A tryptophan on a short helical stretch was the most distinctive residue of the binding site on RusA, a crossover junction endodeoxyribonuclease from Kushneria konosiri. The site also offered charged side chains and a hydrophobic patch to the binder, a nanobody of 118 residues. All structures and binding effects described here were computed, and none was measured.

Target sequence: MEAPAREGGPMITLSMPYPPSTNRLWRSARTNGKTKVLSSDEAKRFYSHAAVAIAEQGARGRKLAGPIEMTVTLYPRNRAKFDIDNRLKSLLDAFTKSAVWIDDSQVQRITVERAEEIVKEGRCIVTISTIGERS

Starting nanobody: QVQLVESGGGLVQAGGSLRLSCAASGSSFRIFGMGWYRQAPGKQRDFLAVIFFLGSTDYADSVKGRFTISRDNAKNTAYLQMNSLKVEDTAVYYCAAELFSMSSELYWGQGTQVTVSS

In silico complex, binder last:
Amino acid sequence: MEAPAREGGPMITLSMPYPPSTNRLWRSARTNGKTKVLSSDEAKRFYSHAAVAIAEQGARGRKLAGPIEMTVTLYPRNRAKFDIDNRLKSLLDAFTKSAVWIDDSQVQRITVERAEEIVKEGRCIVTISTIGERS
Amino acid sequence: QVQLVESGGGLVQAGGSLRLSCAASGSSFRIFGMGWYRQAPGKQRDFLAVIFFLGSTDYADSVKGRFTISRDNAKNTAYLQMNSLKVEDTAVYYCAAELFSMSSELYWGQGTQVTVSS
């Protein structure tokens, strides 16, 4: 066991609310129906809860600098199929809003997976670390 | 600021194939979605296909089965493989991009002409 081992920069692990889907932009002007609409209420609720979660877990204002890698594990609220791509944007926006990093262009690698476990109301676990800081 | 450069347009016989490329460049950006629209003279710009960062896709019904979108995240480049082309596919094809940002806007390329002859 290498308890003193330090790889890369600091690592932050956050439990986050389940991010909403945001796939409306590309088709919504051409699609008006009863489907696929991220309501402003759902988005507003997510960003509010995310800001609180980030602050309570000590990550607000960290302004991590330099290149970042992150891992996201999504725990869905039911077994319905969903597109995990559509949830990344809201999540990254929330981190930028709370100044966890300076700009989302710092994110150089993202690993995302859907967990098999179902969690009431859903959630996600995010691990963020800086890349290549040894000096 | 993102700049999009399309390539691969041109003249092709009906039934033929073309592959369009869209390379995104610029500093301090990360592209969430890349996709294609087309516009024939006097018509509005029509959605064709989009591919998102992790590879999920969506297609307009009019091209599903004939067109395939793909992307190379390391190169910030999207590709549209167009097979079984028809004369009615003749249009200017525009690449578009959606950033990982709070903006709800698409950024557009200059367009590339595709002409399908009978």

Residues are numbered sequentially along each chain, without an antibody numbering scheme. In the starting model, binder Y37, F47, V50 and several loop residues surrounded the tryptophan, target W26. The binder's CDR2 loop hydrogen-bonded to target D85, and its CDR3 loop to target K89. Each mutant was made from the best design so far, and all replacements were in the binder.

## Positions 33 and 54

The first mutant combined G to R at position 33 (CDR1) with L to I at position 54 (CDR2). G33 had grazed target W26, while L54 had packed against target I84, D85, L88 and V112 and hydrogen-bonded to D85 through its backbone. For this mutant, predicted binding deteriorated sharply, and it was discarded. No reliable pose emerged. Arginine may have crowded the tryptophan, or the branched isoleucine may have fitted the hydrophobic patch poorly.

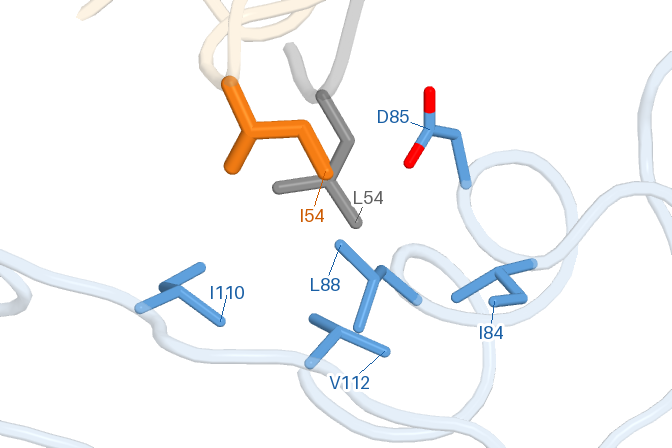
L to I at position 54, with the old side chain gray, the new one orange and target I84, D85, L88, I110 and V112 blue. Only one of the repeated predictions is pictured each time, with dashes for its possible hydrogen bonds; the text counts only contacts that most of the models share.

## Positions 98 and 105

CDR3 received E to L at position 98 and E to V at position 105. E98 had touched target L25, hydrogen-bonded to W26 and formed a salt bridge with K89, whereas E105 had only brushed L25. Put simply, the pair made the modelled binder stick far less tightly and was dropped. The mutant could not be placed with confidence, so the loss of E98's polar bonds was only a possible cause.

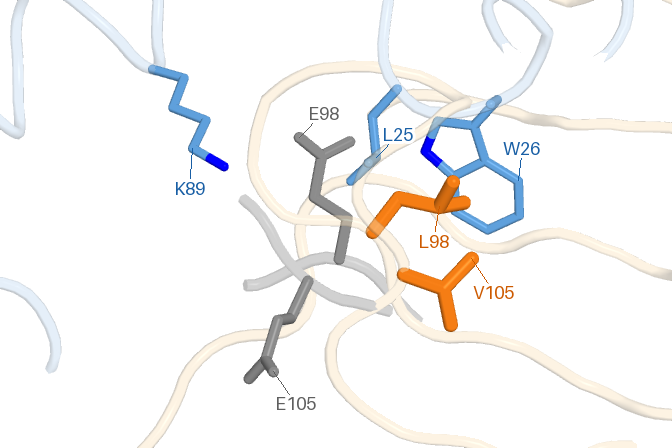
E to L at position 98 and E to V at position 105, overlaid on the earlier pose beside target L25, W26 and K89.

## Positions 53 and 99

F to N at position 53 (CDR2) accompanied L to Y at position 99 (CDR3). F53 had rested on target I110 with its backbone bonded to D85, and the L99 backbone had bonded to target K89. Following these replacements, the target was predicted to be bound far worse than by the starting design, which stayed in place. No dependable pose was obtained. Asparagine may have been too small and polar to cover target I110.

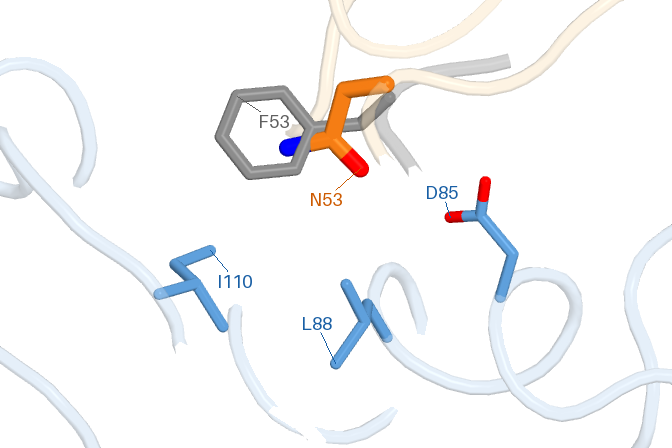
F to N at position 53, near target D85, L88 and I110.

## Positions 29 and 56

This mutant carried F to H at position 29 (CDR1) and S to K at position 56 (CDR2). F29 had scarcely reached target S105, and S56 had hydrogen-bonded to target D83 and D85. Binding held roughly steady in the model, and neither replacement was kept. H29 hydrogen-bonded to target D104, while K56 formed a salt bridge with target D83. These gains may merely have offset the serine's lost bonds.

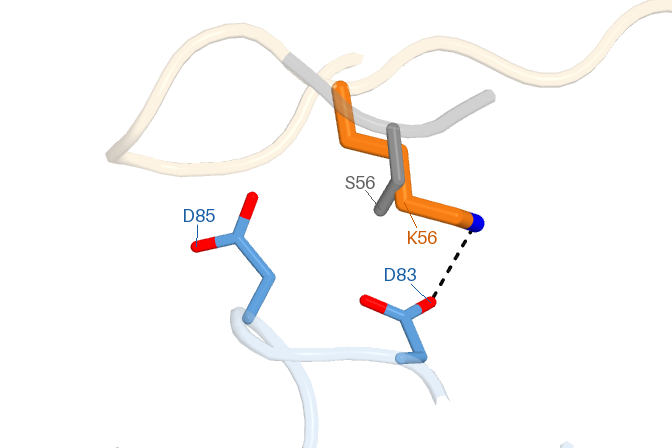
S to K at position 56, beside target D83 and D85.

## Positions 58 and 106

D to Y at position 58 (CDR2) was paired with L to F at position 106 (CDR3). D58 had formed a salt bridge with target R27, and L106 had lain against target L25 and W26. Compared with the best design so far, the pair produced looser predicted binding and was set aside. The pose was uncertain, but lost charge pairing or extra bulk beside the tryptophan could have been responsible.

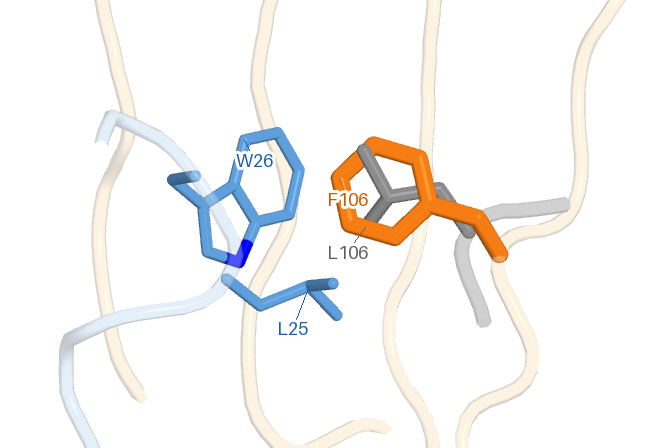
L to F at position 106, overlaid on the earlier pose beside target L25 and W26.

## Positions 101 and 102

CDR3 received S to G at position 101 and M to V at position 102. The S101 backbone had bonded to target K89, and M102 had contacted target D93 and K97. For this mutant, predicted binding improved, and it became the best design so far. The G101 backbone now bonded to target D93 and D104, and the V102 backbone to target K89, although binder E98 lost its salt bridge and S103 its backbone bond to that lysine. Glycine's flexibility, the shorter valine or both may have let the loop settle against the aspartates.

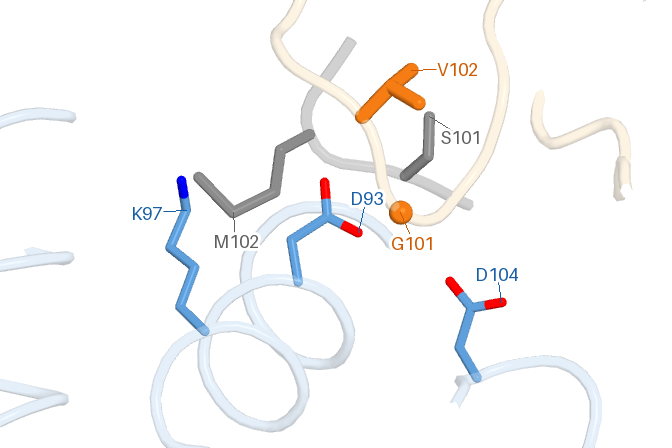
S to G at position 101 and M to V at position 102, with target D93, K97 and D104.

## Positions 52 and 97

F to H at position 52 (CDR2) came with A to F at position 97 (CDR3). F52 had packed against target W26 and D85, and A97 had grazed W26. Put simply, the binder was predicted to stick less tightly, and the mutant was not kept. H52 lay against target N86, and F97 still hardly reached W26. Binder R30, F32 and S56 each lost a contact, suggesting that the pair unsettled CDR1 and CDR2 in this background.

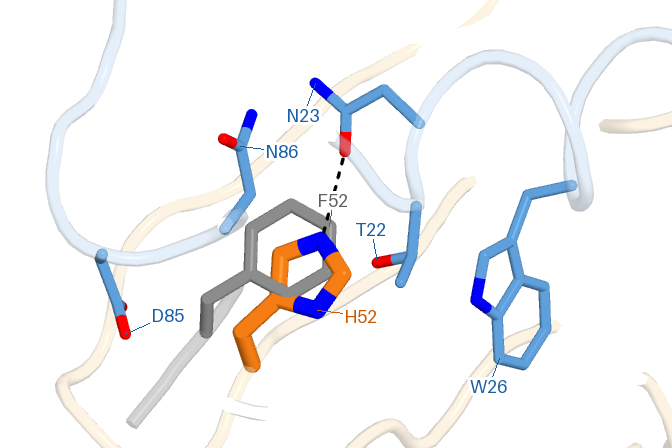
F to H at position 52, among target T22, N23, W26, D85 and N86.

## Positions 102 and 103

The next CDR3 replacements were V to Y at position 102 and S to E at position 103. V102 had bonded to target K89 through its backbone, and S103 had brushed target K36 and K89. Following the change, the target was expected to be bound about as well as by the best design so far, which was retained. Y102 kept the backbone bond and E103 remained peripheral, so these side chains probably mattered little.

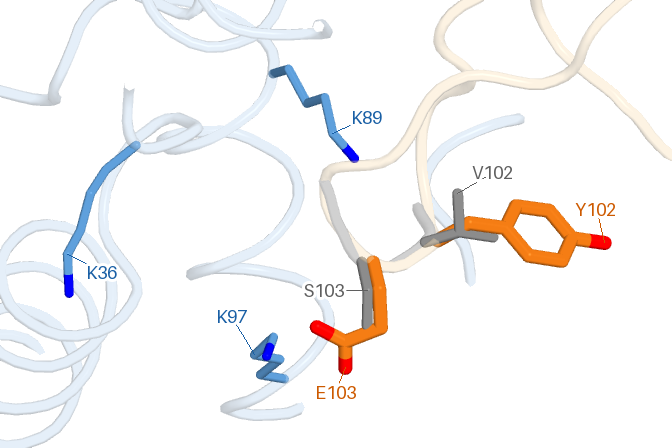
V to Y at position 102 and S to E at position 103, with target K36, K89 and K97.

## Positions 29 and 32

CDR1 received F to S at position 29 and F to A at position 32. F29 had made no stable contact, whereas F32 had packed against target T22, D85 and K89. Binding rose in the model, and both replacements were carried forward. S29 had no steady partner, and A32 touched only target K89. Binder R30 and E98 gained hydrogen bonds to target S105 and T22 respectively, while binder G101 lost its bond to target D104. Removing aromatic bulk may have given the loops room to adjust.

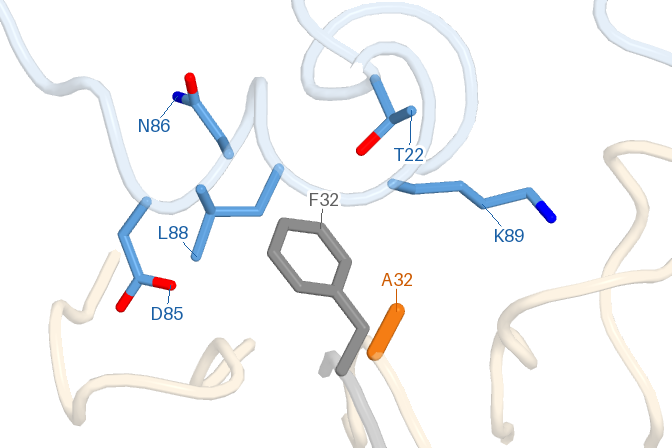
F to A at position 32, near target T22, D85, N86, L88 and K89.

## Positions 52 and 97 revisited

F to H at position 52 and A to F at position 97 were now made in the design bearing S29 and A32. Here F52 had contacted target W26, D85 and N86, and A97 had grazed W26. Compared with the best design so far, the pair produced tighter predicted binding and was adopted. H52 hydrogen-bonded to target N23 and packed against D85 and N86, while F97 remained marginal. Only positions 29 and 32 differed from the earlier attempt, so the smaller CDR1 side chains plausibly allowed the histidine to reach its polar partner.

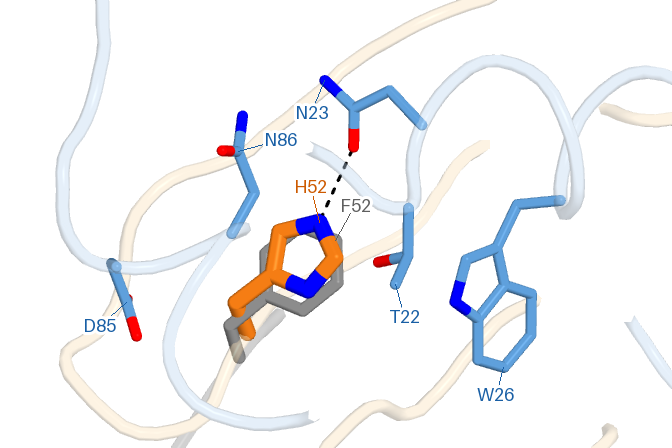
F to H at position 52, with target T22, N23, W26, D85 and N86.

## Positions 33 and 54 revisited

G to V at position 33 was combined with L to K at position 54. G33 had brushed target W26, and L54 had covered target D85, L88 and V112. For this mutant, computed binding deteriorated, and it was discarded. V33 packed against target W26. K54 bonded to the backbone of target I110 but left V112, and neighbouring binder residues F53 and S56 lost hydrogen bonds. As with the first mutant, the likely causes were a side chain at position 33 or the loss of leucine's fit.

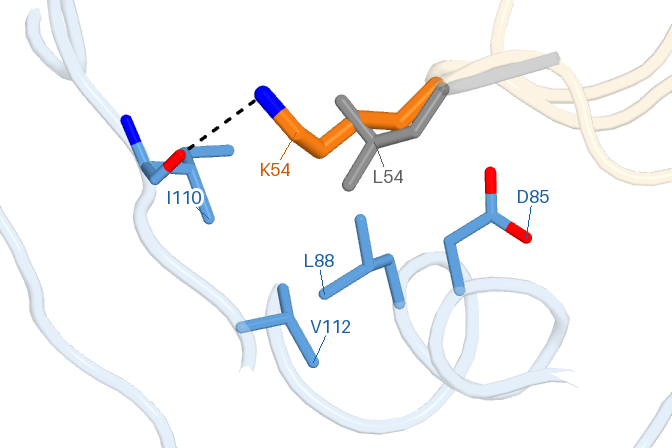
L to K at position 54, beside target D85, L88, I110 and V112.

## Positions 28 and 107

S to T at position 28 (CDR1) accompanied Y to K at position 107 (CDR3). S28 had only skimmed target S105, and Y107 had lacked a stable target contact. Put simply, the modelled binder stuck less tightly, and the pair was dropped. Neither new residue engaged the target steadily, and binder F100 lost contact with target L88. The direct contacts did not explain the result.

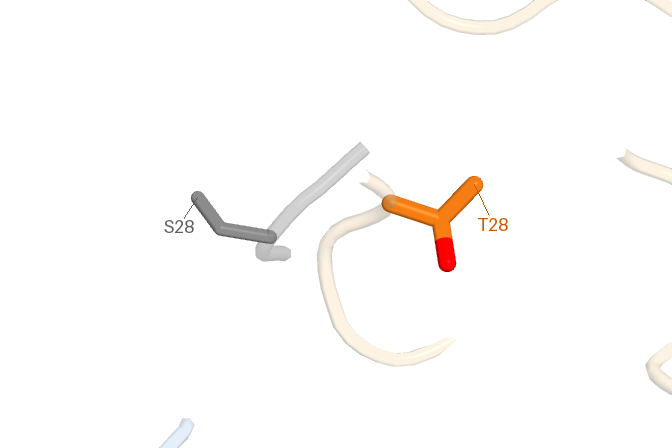
S to T at position 28, with no target residue near enough to draw.

## Positions 98 and 100

CDR3 received E to L at position 98 and F to Y at position 100. E98 had lain against target W26 and K89, and F100 against target L88, K89, L92 and D104. Following these replacements, the target was predicted to be bound worse than by the best design so far, which stood. Both new residues kept the same partners, so the contacts offered no explanation. Losing a negative charge near the lysine, or adding a hydroxyl near the leucines, may have been costly.

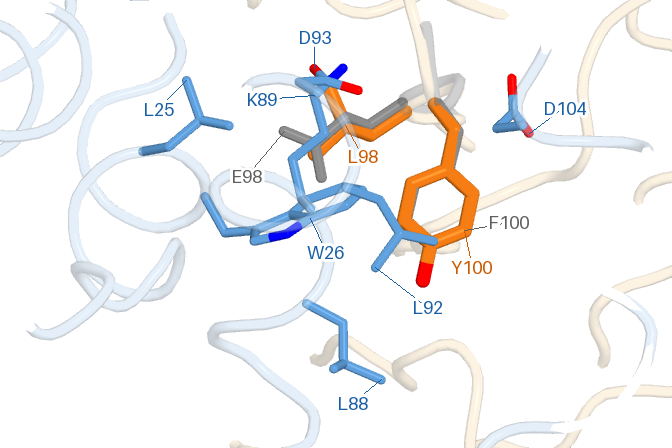
E to L at position 98 and F to Y at position 100, with target W26, L88, K89, L92 and D104.

## Positions 53 and 58

CDR2 received F to S at position 53 and D to E at position 58. F53 had covered target I110 and bonded to D85, while D58 had touched target N23 and paired with R27. Binding dropped in the model, and the mutant was set aside. E58 preserved the salt bridge, but S53 lost both of the phenylalanine's interactions, and binder L54, S56 and F100 also lost contacts. The missing ring was a plausible cause, though it was not tested alone.

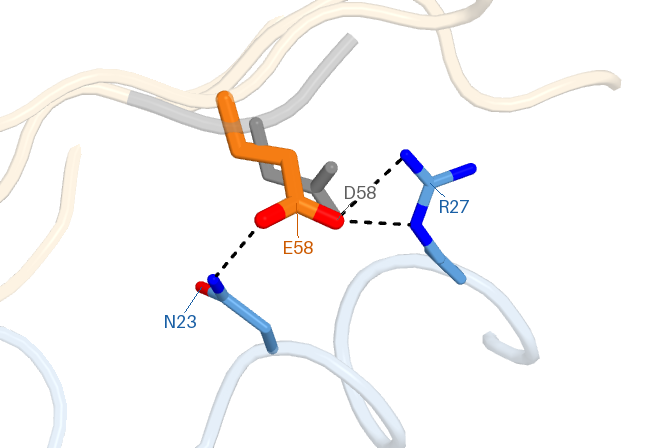
D to E at position 58, beside target N23 and R27.

## Positions 53 and 58 revisited

F to V at position 53 and D to T at position 58 replaced the same partners of target I110 and R27. Compared with the best design so far, they produced much looser predicted binding and were rejected. V53 only brushed target D85 and L88, and T58 hydrogen-bonded to target N23 without a salt bridge. Losing the charge pair as well as the ring may explain the steeper decline.

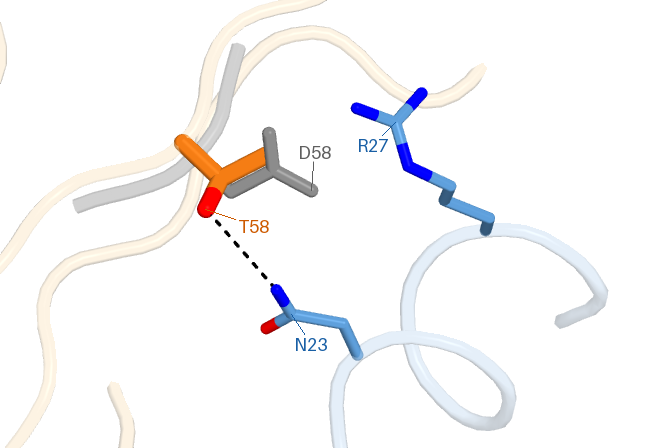
D to T at position 58, beside target N23 and R27.

## Positions 100 and 101

F to Y at position 100 was combined with G to R at position 101. F100 had packed against target L88, K89, L92 and D104, and the G101 backbone had bonded to target D93. For this mutant, predicted binding deteriorated greatly, and it was not kept. Y100 lost target L88, and binder F53 lost target I110. R101 retained the backbone bond and added a salt bridge to target D103, which apparently could not compensate for the disturbed hydrophobic packing.

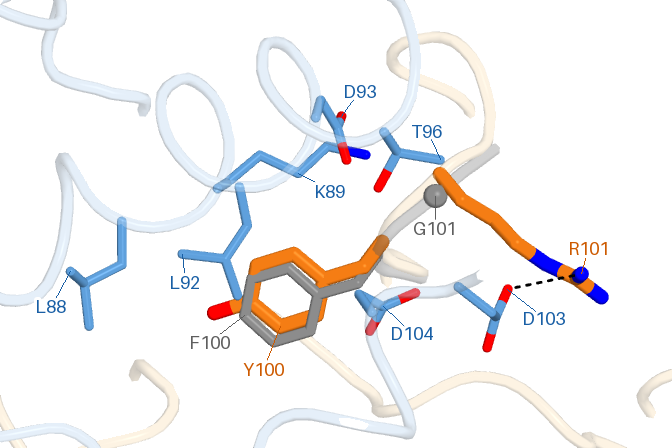
F to Y at position 100 and G to R at position 101, with target L88, K89, L92, D93, D103 and D104.

## The resulting design and the target's preferences

The best design overall carried S29, A32, H52, F97, G101 and V102. It had a confidently modelled interface and was predicted to bind far better than the starting nanobody.

Final sequence: QVQLVESGGGLVQAGGSLRLSCAASGSSSRIAGMGWYRQAPGKQRDFLAVIHFLGSTDYADSVKGRFTISRDNAKNTAYLQMNSLKVEDTAVYYCAFELFGVSSELYWGQGTQVTVSS

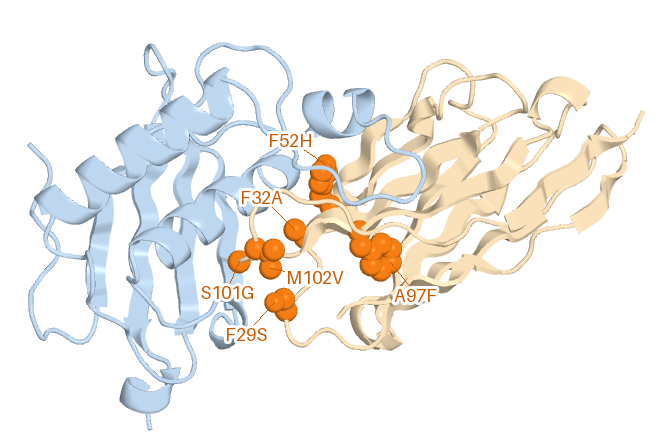
The whole final complex, with the target pale blue, the binder pale orange and side chains that differ from the start as orange spheres.

The predictions favored a binder that enclosed target W26 with Y37, F47, V50 and L106, and held target D85 with the backbone of positions 53 to 56. Hydrophobic binder residues F53, L54 and F100 covered target I110, V112, L88 and L92. Acidic side chains appeared to suit position 58, opposite target R27, and position 98, beside target K89. The CDR3 backbone engaged target K89 and D93, with glycine at position 101 and either valine or tyrosine at 102. H52 together with F97 was favored only once positions 29 and 32 were small.

The predictions disfavored mutants that enlarged binder G33, removed the ring at position 53, replaced L54, neutralized position 58 or 98, or placed tyrosine at 100 or arginine at 101. Because replacements came in pairs, these single-position preferences remained inferences.